A binder at this site must cover hydrophobic side chains set among charged and polar ones, on a surface that spans a helix, neighboring strands and loops. The target is a bacterial GIY-YIG domain-containing protein, and the binder is a nanobody. The structures and binding effects described here, however plausible, are computed rather than measured.

Target sequence: MNYTYIVECRDKSLYTGWTTDLEKRIVAHNAGNGAKYTKSRRPVKLVYAEEHETKSDAMKREYAIKRMTRQEKLKIIKKGNIIPDARRIKVQIHT

Starting nanobody: EVQLVESGGRLVRTGGSLRLSCAASGLTPSSGLMSWFRQAPGKEREVVADIDKNGDATWHADFVKGRFTISRDNAKNTVYLQMNSLKPEDTAVYYCARWSIANRRFRIHWGQGTQVTVSS

Computed backbone of the complex, before any changes:
């Protein structure tokens, strides 16, 4: 499986990448063997990931996310962590 | 869904040892990184250690390096944190965390936490 992911660095900045082994990649980032950007901003934590059937799709999505603003990235992170929200509780059904 | 339950936190003396456990239930199609975090009073939650699904790759934060060891037993779906040479500064609530992807939804799952208190 191929993953496009976002990590939050120690300084709260966001880094986007892709990988075929998400867990080993996060360990590598924290060990200082990940990326130049994250090496000086350790530790990192995973805040978002999505699956792709192909490497090409994961890389294409990585490129798209890297072009996003911080606010756009935060929006997809929030959507990825959706828990049943309180708004559905306010919808009453009268039957 | 994935349920995480930490256990093993208690009061210990400085220099003591303790092993925390994080039992997971509810399997998902995607594998998740298992991590230990801690939160001391008045501080932000901070990552302590990471382990991959097979236990082949591990990482430990510098402030615990040489003292704490993350491990796992996949037959029991359990992740451990062995804590040696404990210091008062290690006093915190310890949490385990795992990510999952199901039905195109990414989630981070947290346990309820287990209290570790290290006395002088």
């Amino acid at each position: 499986m191929n993953y496009t992911y976002i990590v939050e660095c120690r300084d709260k900045s966001l880094y986007t990448g892709w990988t075929t082994d998400l867990e080993k990649r996060i360990v590598a980032h924290n060990a200082g063997n990940g990326a130049k950007y994250t090496k000086s901003r350790r530790p990192v934590k995973l805040v978002y990931a999505e699956e792709h059937e192909t490497k090409s799709d994961a890389m294409k999505r990585e490129y798209a996310i890297k072009r996003m603003t911080r606010q756009e990235k935060l929006k997809i992170i929030k959507k990825g962590n959706i828990i049943p929200d309180a708004r559905r509780i306010k919808v009453q059904i009268h039957t | 869904e994935v349920q995480l339950v930490e256990s093993g936190g208690r009061l210990v003396r400085t220099g003591g040892s303790l092993r925390l456990s994080c039992a997971a239930s509810g399997l998902t199609p995607s594998s998740g990184l298992m991590s230990w975090f801690r939160q001391a009073p008045g501080k932000e939650r901070e990552v302590v250690a990471d382990i991959d699904k097979n236990g082949d790759a591990t990482w430990h934060a510098d402030f615990v390096k040489g003292r704490f060891t993350i491990s796992r037993d996949n037959a029991k779906n359990t992740v451990y944190l062995q804590m040696n040479s404990l210091k008062p500064e290690d006093t915190a609530v310890y949490y385990c965390a795992r990510w999952s992807i199901a039905n195109r939804r990414f989630r981070i799952h947290w346990g309820q936490g287990t209290q570790v208190t290290v006395s002088s």

Numbering runs sequentially along each chain, without an antibody scheme. Each mutant is made from the incumbent, the best design so far, and compared with it.

## Mutant 1: positions 52 and 107

D52T in CDR2 with R107T in CDR3 comes out ahead in the prediction, and both are kept. Asp52 lies against target Glu23 and Lys24, whereas Thr52 touches only Glu23. Thr107 gives up the arginine's marginal contact with target Gly80 and Ile82. Removing a carboxylate beside Glu23 may relieve repulsion, although the pose shifts and neither substitution is tested alone.

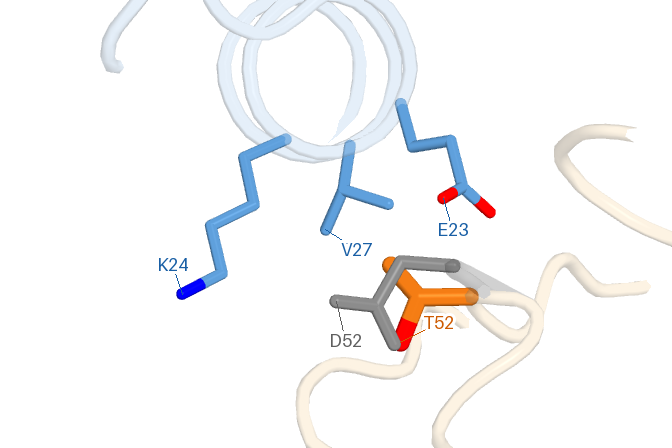
D52T, with the old side chain gray, the new one orange, and target Glu23, Lys24 and Val27 blue. These views use one predicted model apiece and draw its polar contacts as dashes; the description keeps to bonds found in a majority of the models.

## Mutant 2: positions 52 and 56

With T52S and D56N in CDR2, the nanobody is expected to be a much weaker binder. No reliable pose emerges. Serine removes a methyl group near target Glu23, and asparagine lacks the charge for Asp56's salt bridge to target Lys24. Either loss could matter.

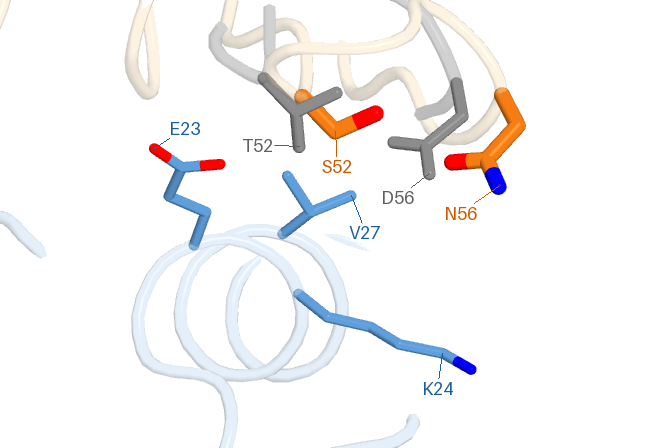
T52S and D56N beside target Glu23, Lys24 and Val27.

## Mutant 3: positions 31 and 106

S31I in CDR1 with F106L in CDR3 comes out behind in the prediction. Ile31 reaches target Leu22, where serine has no lasting contact. Leu106 retains target Leu46, Val47 and Tyr48 but loses Ala49, suggesting that it covers this strand less well than the aromatic ring.

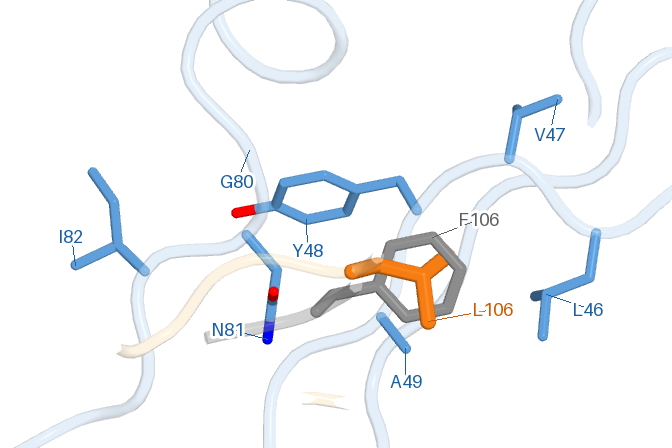
F106L with target Leu46 to Ala49 and Gly80 to Ile82.

## Mutant 4: positions 101 and 105

The CDR3 pair I101R and R105T falls far behind in the prediction. Ile101 rests on target Tyr3 and Glu51, to which arginine makes a hydrogen bond and a salt bridge, respectively. Position 105 moves from target Ile82 to Lys90 and Gln92. The shifted pose loses framework contacts with target Lys45 and Lys12, which may outweigh the new polar bonds.

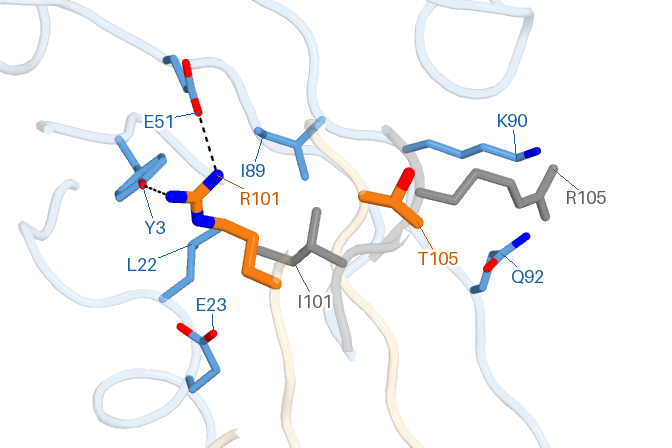
I101R and R105T near target Tyr3, Glu51, Lys90 and Gln92, with the old binder laid onto the new pose.

## Mutant 5: positions 100 and 107

S100A and T107Q, both in CDR3, are expected to give a much weaker binder. Neither position contacts the target consistently, before or after. The pose shifts and framework Phe37 leaves target Lys45, but the contacts do not readily explain so large a drop.

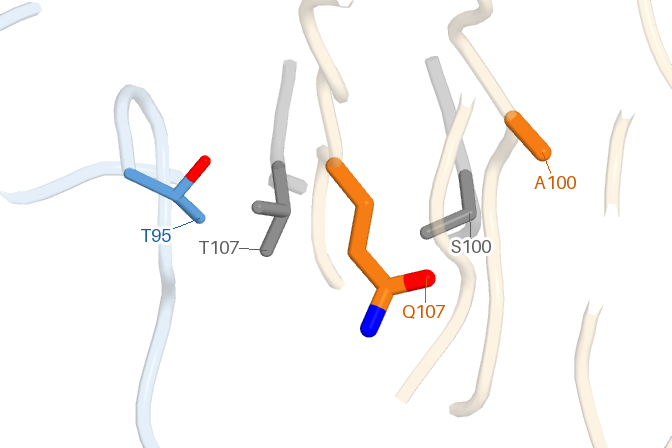
T107Q and S100A with target Thr95.

## Mutant 6: positions 31 and 53

S31I in CDR1 with K53R in CDR2 is expected to be a stronger binder and becomes the incumbent. Ile31 again meets target Leu22. Arg53 keeps the backbone hydrogen bond to target Glu23 and replaces lysine's packing there with a salt bridge. As in mutant 3, binder Gly32 gains a hydrogen bond to Glu23, and binder Trp99 gains one to the backbone of target Leu46. Since both mutants carry S31I, their opposite outcomes point to a benefit from K53R, a cost from F106L, or both.

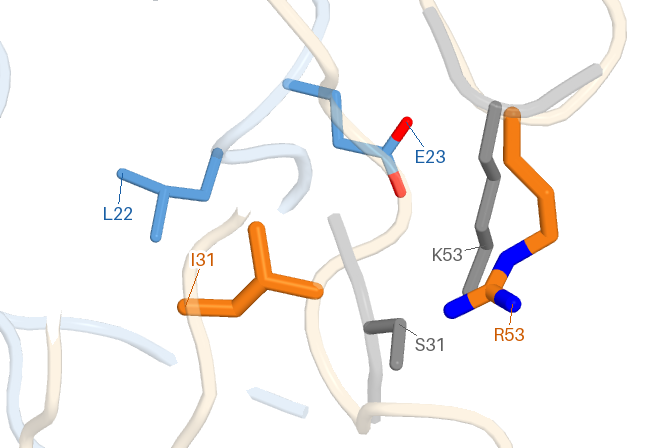
K53R and S31I beside target Leu22 and Glu23.

## Mutant 7: positions 32 and 33

G32N and L33F in CDR1 leave the design far behind in the prediction. Both backbones still hydrogen-bond to target Glu23, and Phe33 adds target Val27 to leucine's contacts with Glu23 and Ile26. However, binder Ile31 leaves target Leu22 and binder Ile101 leaves target Glu50, so the added bulk may displace the loops.

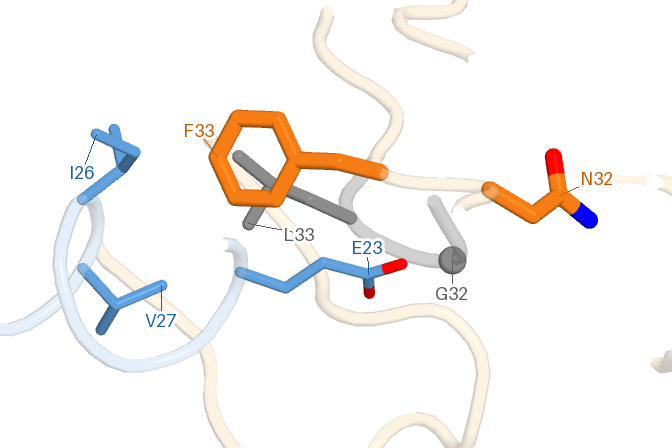
L33F and G32N with target Glu23, Ile26 and Val27.

## Mutant 8: positions 31 and 52

Combining I31Y in CDR1 with T52E in CDR2 is expected to weaken binding greatly. The mutant cannot be placed with confidence. Glutamate would restore negative charge where Thr52 meets target Glu23 and Lys24, and tyrosine may be too large for isoleucine's place on target Leu22.

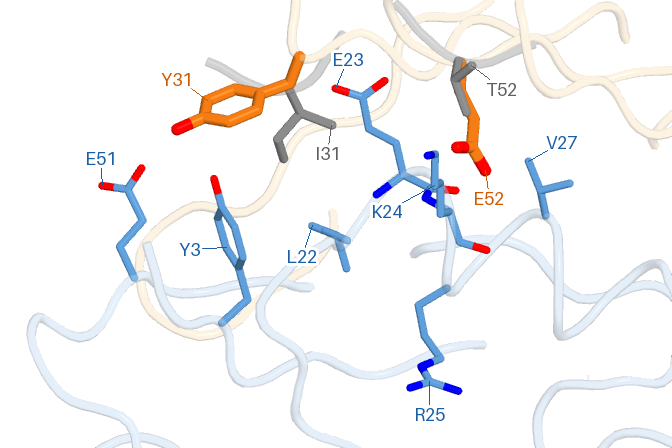
T52E and I31Y laid onto the incumbent's pose, near target Leu22, Glu23 and Lys24.

## Mutant 9: positions 33 and 59

L33Y in CDR1 with W59I in CDR2 comes out far behind in the prediction, and its pose is uncertain. Trp59 covers target Asn30, Ala31 and Pro43 and hydrogen-bonds to the Asn30 backbone, which an isoleucine side chain cannot do. Tyr33 may also crowd target Glu23 and Ile26.

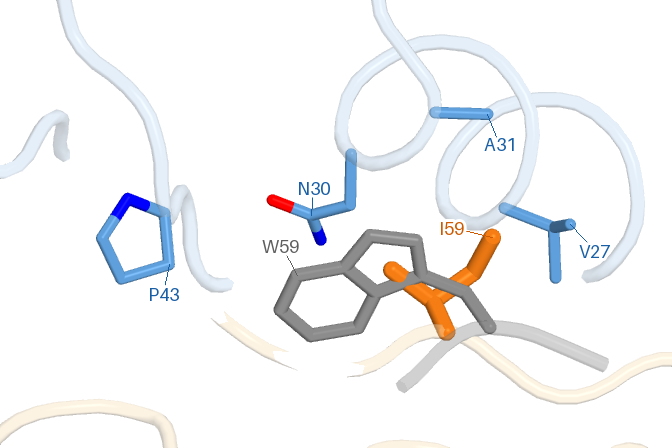
W59I with target Val27, Asn30, Ala31 and Pro43.

## Mutant 10: positions 50 and 57

The CDR2 substitutions D50R and A57E are expected to make a far weaker binder, with no dependable pose. Asp50 hydrogen-bonds to target Asn30, where a long cation may not fit. Ala57 only grazes target Val27, an unpromising neighbor for a carboxylate.

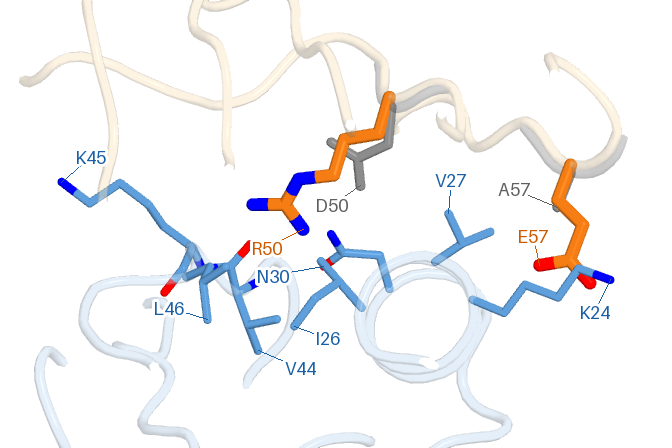
D50R and A57E laid onto the incumbent's pose, near target Ile26, Val27, Asn30 and Leu46.

## Mutant 11: positions 31 and 33

With I31L and L33N in CDR1, the prediction puts the mutant far behind and leaves its placement unresolved. Polar asparagine probably replaces Leu33 poorly against target Ile26, while leucine's different branching may disturb the contact Ile31 makes with target Leu22.

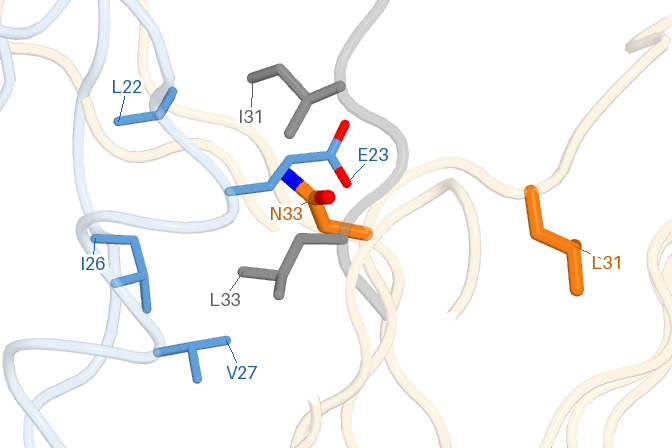
L33N and I31L laid onto the incumbent's pose, beside target Leu22, Glu23 and Ile26.

## Mutant 12: positions 99 and 101

W99M with I101Y, in CDR3, is expected to be a much weaker binder. Met99 still touches target Leu46 but loses tryptophan's hydrogen bond to its backbone. Tyr101 gains a bond to the backbone of target Glu51 while giving up target Tyr3. The losses apparently outweigh the gain.

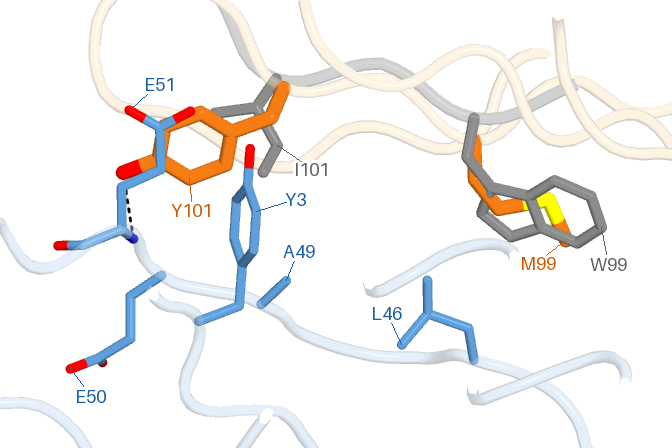
I101Y and W99M with target Tyr3, Leu46 and Ala49 to Glu51.

## Mutant 13: positions 32 and 106

G32F in CDR1 and F106P in CDR3 come out far behind in the prediction, without a credible pose. Proline removes the ring lying along target Leu46 to Ala49 and, lacking an amide hydrogen, may break the backbone pairing with target Gly80. Phe32 may obstruct the loop's approach to target Glu23.

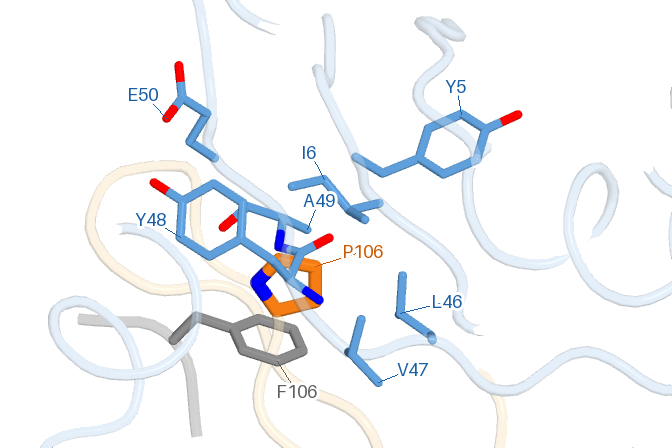
F106P laid onto the incumbent's pose, beside target Leu46 to Glu50.

## Mutant 14: positions 59 and 101

For W59S in CDR2 with I101Y in CDR3, much weaker binding is expected. Ser59 touches target Val27, Asn30 and Ala31 but loses Pro43 and the bond to the Asn30 backbone. Of isoleucine's target partners, Tyr101 keeps only Glu51. Poorer packing at either position could be responsible.

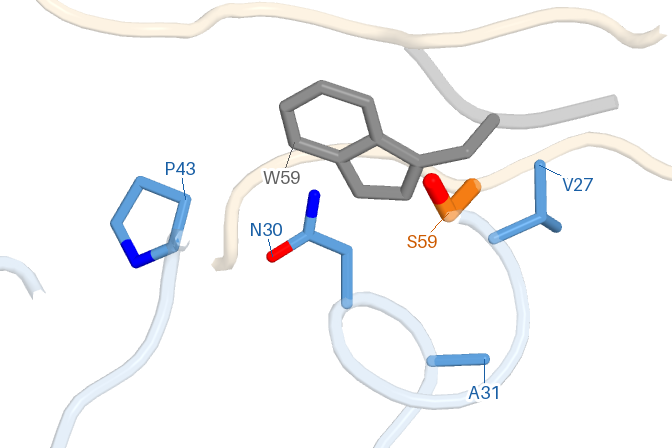
W59S with target Val27, Asn30, Ala31 and Pro43.

## Mutant 15: positions 32 and 106

G32Y in CDR1 with F106D in CDR3 lands far behind in the prediction, and no trustworthy complex results. Aspartate would put a charge on the largely hydrophobic target strand that Phe106 covers. Tyrosine again introduces a ring where glycine approaches target Glu23.

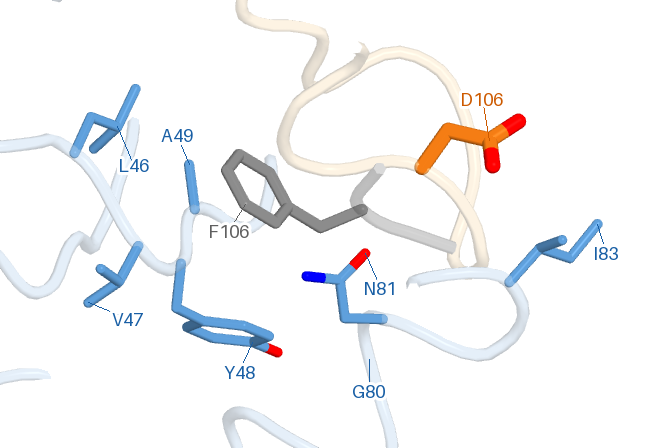
F106D laid onto the incumbent's pose, with target Leu46 to Ala49, Gly80 and Asn81.

## Mutant 16: positions 50 and 99

D50Y in CDR2 with W99Y in CDR3 comes out ahead in the prediction, and both are kept. Tyr50 trades aspartate's hydrogen bond to target Asn30 for packing against target Ile26 and a bond to the backbone of target Leu46. Tyr99 still rests on Leu46 but no longer bonds to it. Position 50 thus appears to take over tryptophan's hydrogen bond, a compensation absent from mutant 12, though neither substitution can be credited alone.

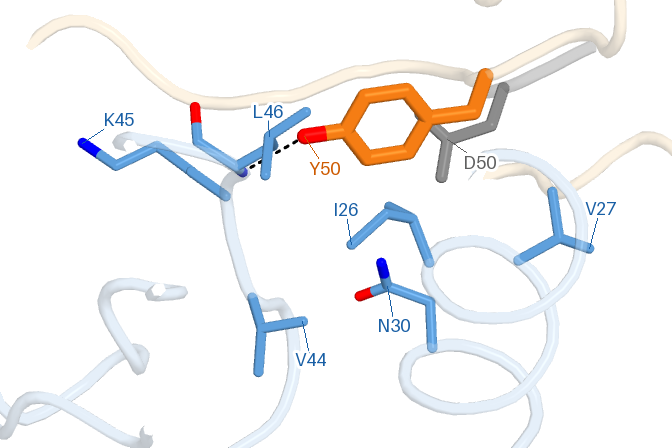
D50Y with target Ile26, Asn30 and Val44 to Leu46.

## The resulting design

Mutant 16 is the best overall and is expected to be a much stronger binder than the starting nanobody, with a confidently modelled interface. It carries S31I, D50Y, D52T, K53R, W99Y and R107T.

Final sequence: EVQLVESGGRLVRTGGSLRLSCAASGLTPSIGLMSWFRQAPGKEREVVAYITRNGDATWHADFVKGRFTISRDNAKNTVYLQMNSLKPEDTAVYYCARYSIANRRFTIHWGQGTQVTVSS

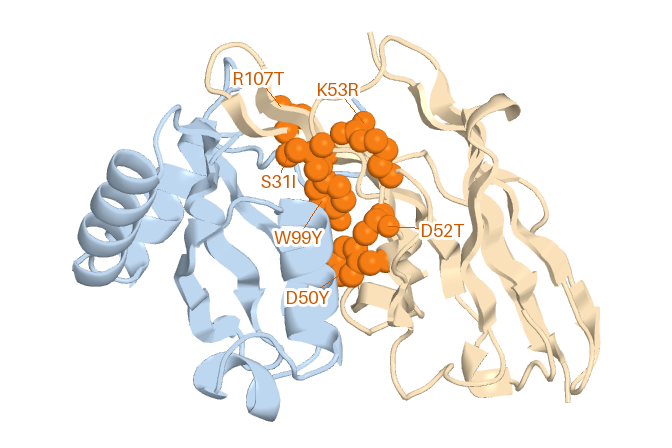
The final complex, with the target pale blue, the binder pale orange and the changed side chains as orange spheres.

On the helix, the predictions favor surrounding target Glu23 with backbone hydrogen bonds from binder positions 32, 33 and 53, a cation at 53 and neutral threonine at 52, while binder Asp56 pairs with target Lys24. Aliphatic Ile31 and Leu33 cover target Leu22 and Ile26, and binder Trp59 spans target Asn30 and Pro43.

On the strands, they favor a hydrogen-bond donor for the backbone of target Leu46, with aromatic side chains at binder positions 50, 99 and 106 and isoleucine at 101. Framework Phe37 and Glu44 engage target Lys45 and Lys12.

With the caution that every substitution is tested in a pair, the predictions disfavor enlarging binder Gly32, making Leu33 aromatic or polar, shrinking Trp59 or Phe106, placing an acid at 52, and putting arginine or tyrosine at 101.